Client: The target is a UPF0033 domain-containing protein from a Euryarchaeota archaeon: MAAPHSQVLDVLGTYCPVPVIETRRVIRGLSEPLELKLLTDDPETLHDIPALLERTGGKVLSVEDHEPGGWCLTLRLEPQKSA

The starting binder is a 72-residue minibinder: DPDRERRAFINFKLDIAEELLDVQESGSPSREYRRSVYSRILELLTQARRSGPSARAYRRMRRAIEHIFGAQ

Structure prediction before any mutation:
């Protein structure tokens, strides 16, 4: 059993749909569940990420203010079924 | 129905992400395929502007998509 990987995806300074694209890219590459900290200052991300995770079987664990500006979303991401 | 429009806009963004990732994962796509993807992205950006983002948000979205596509 691998230790939980706590990765940070820093998309500060980007706009939609970049945060969603990069999060979906991480999901596409998974072979096991991942906890990801997503740093965003685009408010659209707060709505887009829950919808992305609904499609992909993950969930948002928390949303916190990020001190330099924006938000830190802690996400549980799930690998997709292999073809 | 404003809730349905918001969900449609969110789904639009998720669909863009899938298309862009499909292009990146398909290897060495042809120039005609890339041009077709650009045309579809421009349509999606136009639709996003009609859904309510400001002109500034639209320009930022377009620049971000162009950067991702050009970076391969």
């Amino acid at each position: 059993m691998a230790a939980p990987h706590s990765q940070v995806l820093d998309v500060l300074g980007t706009y939609c749909p970049v945060p969603v694209i990069e999060t979906r890219r991480v999901i596409r590459g998974l072979s096991e569940p991942l906890e990801l900290k997503l740093l965003t200052d685009d408010p659209e991300t707060l709505h887009d990420i829950p919808a992305l995770l609904e499609r992909t079987g993950g969930k948002v664990l928390s949303v916190e203010d990020h001190e330099p500006g924006g938000w830190c979303l802690t996400l549980r991401l799930e690998p997709q079924k292999s073809a | 129905d404003p809730d349905r429009e918001r969900r449609a806009f969110i789904n639009f963004k998720l669909d863009i992400a899938e298309e862009l990732l499909d292009v990146q994962e398909s290897g060495s796509p042809s120039r005609e395929y890339r041009r077709s993807v650009y045309s579809r992205i421009l349509e999606l950006l136009t639709q996003a502007r009609r859904s309510g983002p400001s002109a500034r948000a639209y320009r930022r979205m377009r620049r971000a998509i162009e950067h991702i596509f050009g970076a391969q």

Where do they meet?

Consultant: Binder helix 1 crosses a hydrophobic patch on the target, including Ile21, Ala51 and Leu52. On one side are target Arg24, Arg25, Arg28 and Arg55; on the other, Glu44 and Asp48. Binder helix 3 meets the target's Tyr15–Cys16–Pro17 loop. All structures and binding effects here are model predictions, not experimental findings.

Client: The first trial puts isoleucine in place of Leu21, valine for Gln24, histidine for Arg60 and phenylalanine for Met61. What happens?

Consultant: It is a much poorer predicted binder, with no reliable placement. Binder Leu21 originally touches target Ile21 and three arginines, while Gln24 hydrogen-bonds to target Arg25, which valine's side chain cannot do.

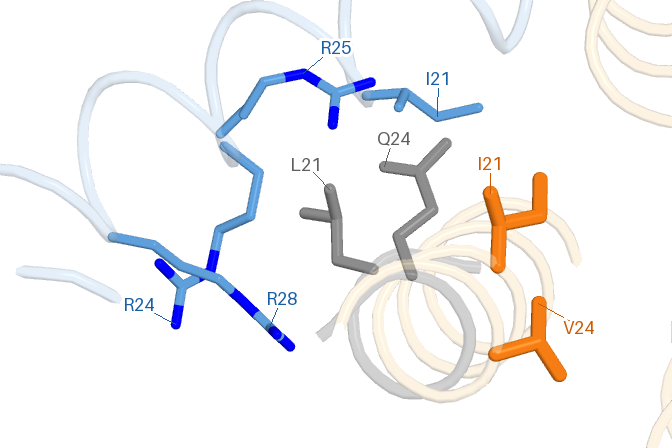
Isoleucine 21 and valine 24, overlaid on the earlier pose near target Ile21, Arg24, Arg25 and Arg28, with old side chains gray, new ones orange and target residues blue. In every panel, a dashed line is a polar contact in that particular model; only those that persist from model to model count as bonds in the text.

Client: Tryptophan in place of Phe9, and threonine for Ile10?

Consultant: That is a better predicted binder and becomes the running best. Trp9 hydrogen-bonds to target Glu44, where phenylalanine had no lasting contact. Position 10 trades contact with target His47 for a hydrogen bond to Asp48. Both add donors, which plausibly suits this acidic edge.

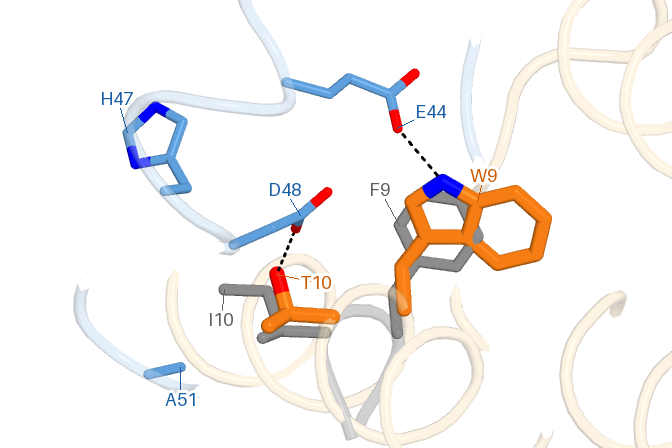
Threonine 10 and tryptophan 9 near target Glu44, His47 and Asp48.

Client: Aspartate in place of Thr10, arginine for Lys13, glutamine for Asp15 and aspartate for Glu18?

Consultant: A much poorer predicted binder, without a dependable pose. Asp10 may repel target Asp48, and the other changes alter side chains that form salt bridges.

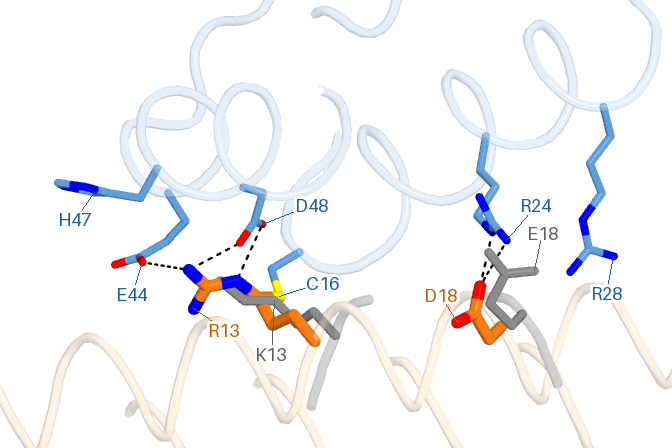
Arginine 13 and aspartate 18 with target Arg24, Arg28, Glu44 and Asp48.

Client: Asparagine in place of Gln24, and glutamine for Met61?

Consultant: This too is a much poorer predicted binder. The shorter Asn24 loses the hydrogen bond to target Arg25, and polar Gln61 gives up methionine's contact with target Cys16 and Pro17.

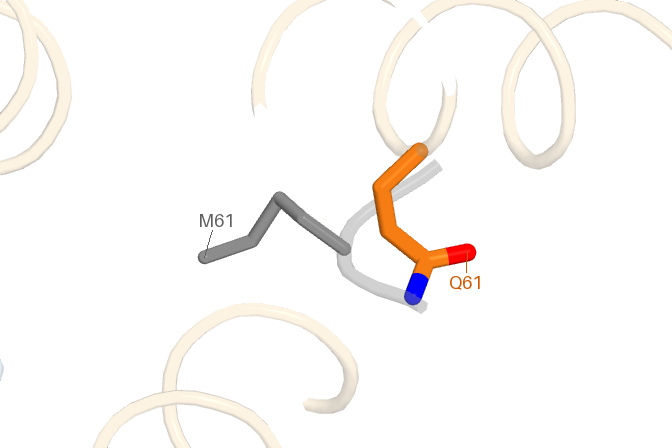
Glutamine 61, with the old binder overlaid on the new pose and no target residue close enough to draw.

Client: Serine in place of Asn11, isoleucine for Leu20, phenylalanine for Met61 and threonine for Ala64?

Consultant: These make a better predicted binder, and all carry forward. Ser11 keeps the hydrogen bond to target Arg55, and Ile20 stays against target Ile21. Phe61 covers target Cys16 and Pro17, while Thr64 rests against Pro17, which alanine only grazed. A snugger fit around the loop may help. Phe61 also appeared in the first trial, so its context evidently matters.

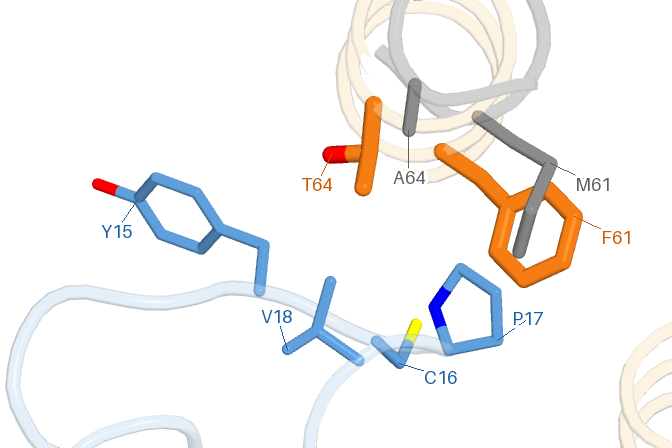
Phenylalanine 61 and threonine 64 beside target Tyr15, Cys16 and Pro17.

Client: Asparagine in place of Asp15, serine for Ala17, leucine for Glu18 and tryptophan for Leu21?

Consultant: The result is a poorer predicted binder. Position 15's salt bridge to target Arg55 becomes a hydrogen bond, and Leu18 cannot pair with target Arg24 and Arg28. Ser17 loses target Ile21, and Trp21 loses Arg25. New salt bridges elsewhere apparently do not compensate.

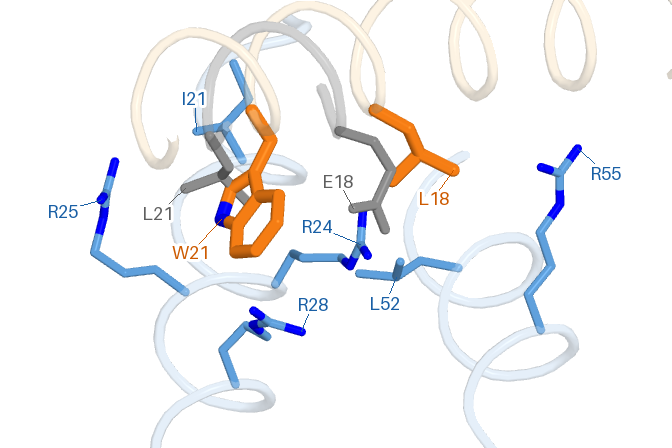
Tryptophan 21 and leucine 18 near target Ile21, Arg24, Arg25 and Arg28.

Client: Isoleucine in place of Glu18, tyrosine for Leu21, serine for Asp22 and aspartate for Gln24?

Consultant: It is a much poorer predicted binder. Tyr21 gains a hydrogen bond to the backbone of target Val20, and Asp24 pairs with target Arg25. But positions 18, 21 and 22 all let go of target Arg28, which may outweigh those gains.

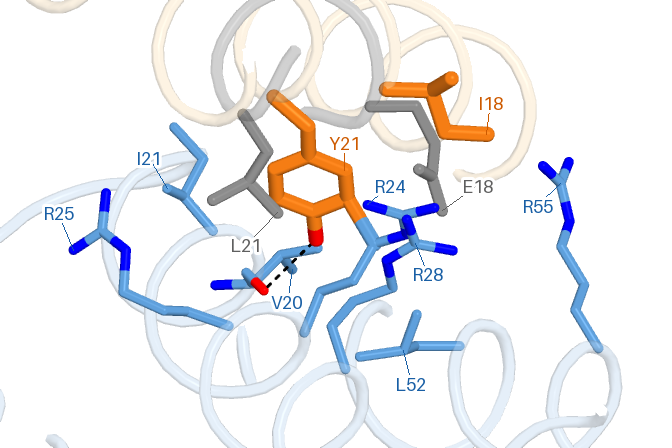
Tyrosine 21 and isoleucine 18 with target Val20, Ile21, Arg24 and Arg28.

Client: Glutamine in place of Arg6, isoleucine for Leu21, valine for Gln24 and aspartate for Glu25?

Consultant: A poorer predicted binder. Val24 loses the hydrogen bond to target Arg25, a possible cause. Asp25 switches its salt bridge from target Arg28 to Arg25, and Gln6 hydrogen-bonds to target Glu44 instead of His47. Binder Ile21 keeps leucine's partners.

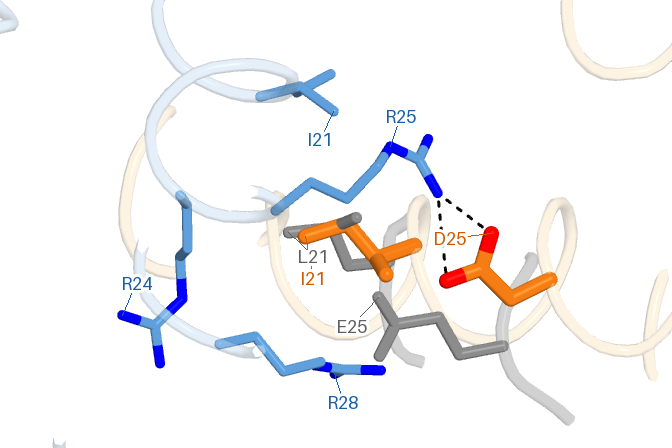
Isoleucine 21 and aspartate 25 near target Ile21, Arg25 and Arg28.

Client: Proline in place of Ala17, serine for Glu18, isoleucine for Glu25 and valine for Thr64?

Consultant: That gives a much poorer predicted binder whose position is uncertain. Proline may distort helix 1, and two acids that paired with target arginines are gone.

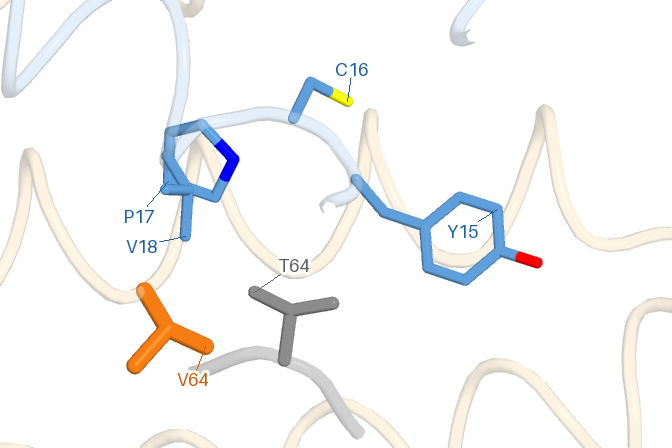
Valine 64, overlaid on the earlier pose beside target Tyr15, Cys16 and Pro17.

Client: Tyrosine in place of Leu14, leucine for Ala17, alanine for Leu21 and isoleucine for Phe61?

Consultant: Again a much poorer predicted binder, with no trustworthy arrangement. Leu14 normally nestles among target Val20, Ala51, Leu52 and Arg55, with Ala17 against Val20 and Ile21. Larger groups may crowd that patch, while Ala21 offers less surface.

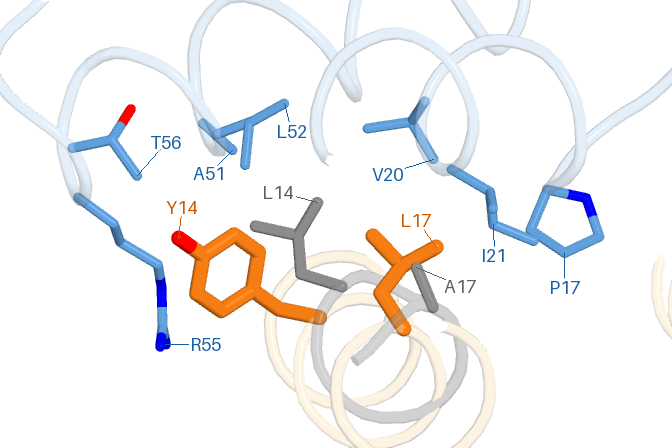
Tyrosine 14 and leucine 17 near target Val20, Ile21, Ala51 and Leu52.

Client: Tyrosine in place of Arg6, Glu18 and Ile68, and isoleucine for Arg60?

Consultant: The variant is a much poorer predicted binder. Tyr68 gains contact with target Val18 and Ile21, and Ile60 still meets target Tyr15. However, Tyr6 loses the hydrogen bond to target His47, and Tyr18 swaps salt bridges for contact with target Arg24 and Leu52. Bulk seems a weak substitute for charge.

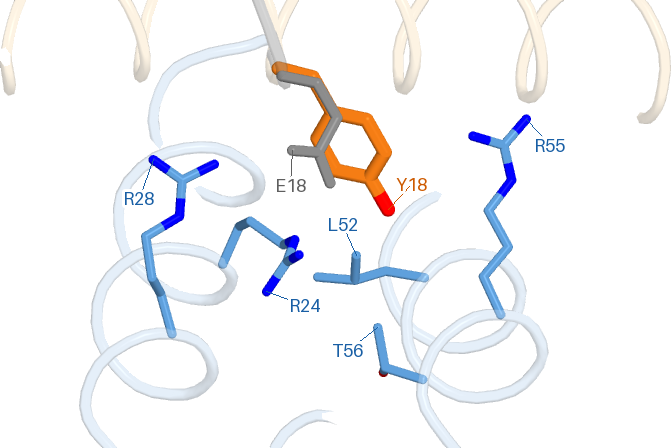
Tyrosine 18 among target Arg24, Arg28 and Leu52.

Client: Asparagine in place of Asp22, alanine for Pro29 and valine for Gly52?

Consultant: This is a better predicted binder and the new running best. Asn22 holds target Arg28 by a hydrogen bond instead of a salt bridge; the other changes lie in binder loops without steady target contact. The contacts do not explain the gain.

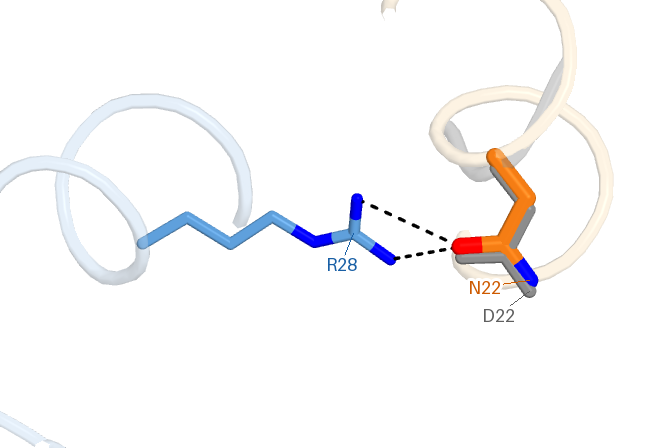
Asparagine 22 beside target Arg28.

Client: Aspartate in place of Leu14, leucine for Ile20, asparagine for Arg60 and leucine for Phe61?

Consultant: It is a much poorer predicted binder. Asp14 forms salt bridges with target Arg24 and Arg55 but abandons Val20, Ala51 and Leu52. The other three keep their partners, so lost hydrophobic contact at 14 is the likeliest cause.

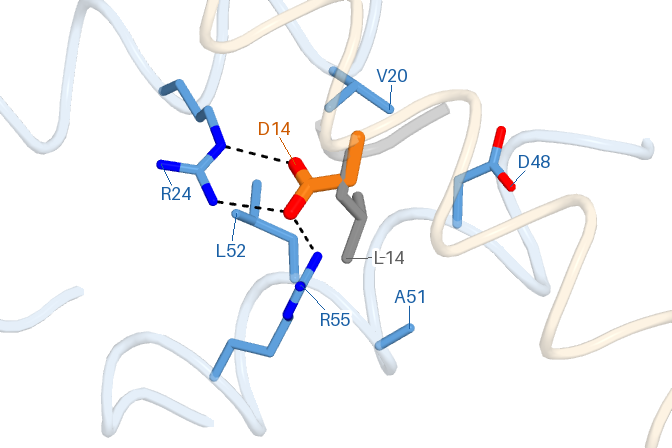
Aspartate 14 with target Val20, Arg24, Leu52 and Arg55.

Client: Alanine in place of Arg6, lysine for Leu14, glutamate for Ala17 and phenylalanine for Glu18?

Consultant: A much poorer predicted binder, lacking a settled pose. Two charges would face the hydrophobic patch, and neither Ala6 nor Phe18 can maintain the salt bridges to target Glu44, Arg24 and Arg28.

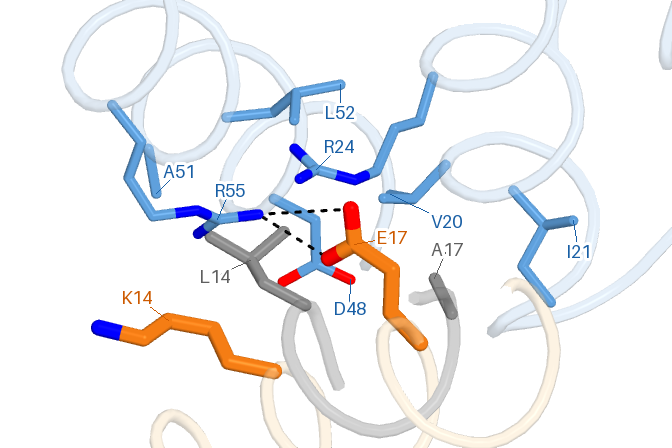
Glutamate 17 and lysine 14 near target Val20, Ile21 and Leu52.

Client: Proline in place of Leu14, phenylalanine for Ala17, and arginine for both Glu18 and Phe61?

Consultant: These yield a much poorer predicted binder that cannot be placed reliably. Proline may disrupt the helix, Phe17 may clash, Arg18 would face like charges, and Arg61 brings charge to a nonpolar contact.

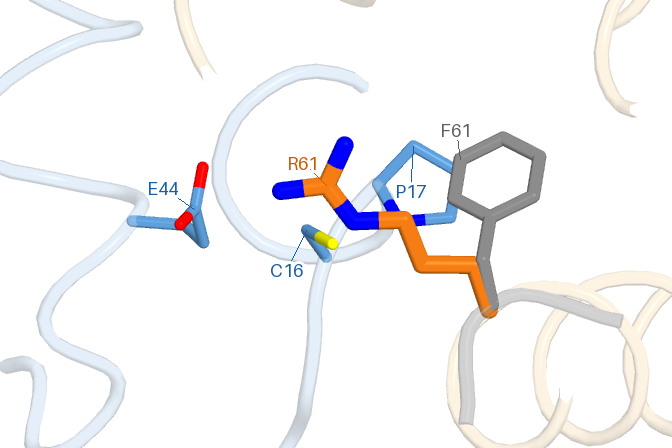
Arginine 61, overlaid on the earlier pose near target Cys16, Pro17 and Glu44.

Client: Methionine in place of Glu5, proline for Gly27, glutamine for Leu44 and threonine for Ile65?

Consultant: That is a better predicted binder, taking over as the running best. The first three positions have no lasting target contact before or after, and Thr65 loosens contact with target Pro17. Binder Leu14, Ala57 and Ile68 gain target Asp48, Glu44 and Pro17 respectively, while Ala17 and Leu21 lose target Ile21. A small repositioning may contribute, but the cause is unclear.

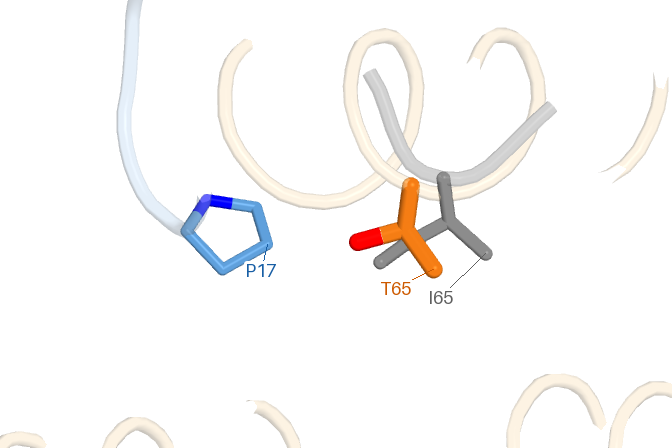
Threonine 65 near target Pro17.

Client: Tryptophan in place of Leu14, isoleucine for Ala17, glutamine for Glu18 and serine for Phe61?

Consultant: It is a much poorer predicted binder, with no convincing pose. The changes plausibly overfill the hydrophobic patch, remove the charge facing target Arg24 and Arg28, and uncover target Cys16 and Pro17.

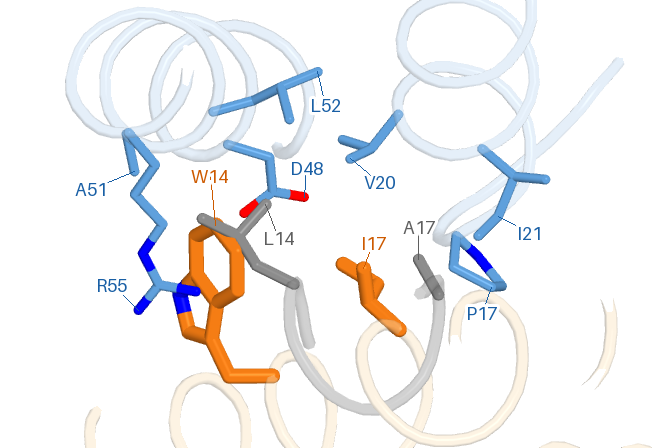
Tryptophan 14 and isoleucine 17 near target Val20, Ile21, Ala51 and Leu52.

Client: Which design is best overall?

Consultant: The one from trial 16, which also carries the changes from trials 2, 5 and 12. It is a much better predicted binder than the start, with a confidently modelled interface: DPDRMRRAWTSFKLDIAEEILNVQESPSASREYRRSVYSRILEQLTQARRSVPSARAYRRFRRTTEHIFGAQ

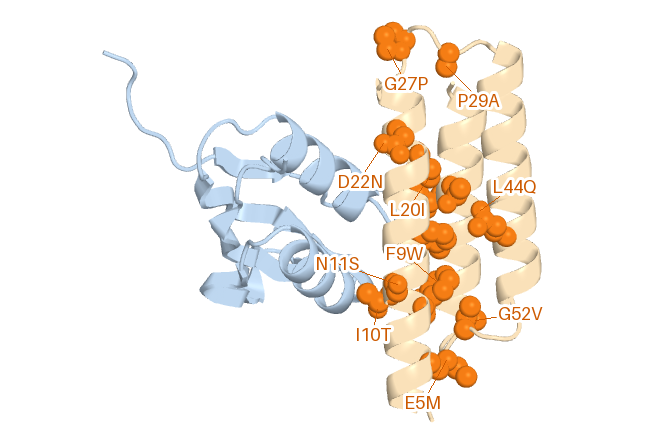
The final complex, target pale blue and binder pale orange, with side chains that differ from the start as orange spheres.

Client: What does this target want from a binder?

Consultant: Changes always came in groups, so individual preferences are inferences. The predictions favor a hydrophobic centre on helix 1: leucine at 14, small alanine at 17, and aliphatic side chains at 20 and 21. On helix 3, they favor Phe61, Thr64 and Ile68 around the target's Pro17 loop.

Toward the target's arginines, they favor acidic Asp15, Glu18 and Glu25, with hydrogen bonds from Ser11, Asn22 and Gln24. Toward target Glu44 and Asp48, they favor positive Arg6 and Lys13 and the donor Trp9.

They argue against charge, extra bulk or proline at 14 and 17, polar side chains at 61, and shortening Gln24. Glu18 also looks worth keeping: every variant replacing it is a poorer predicted binder.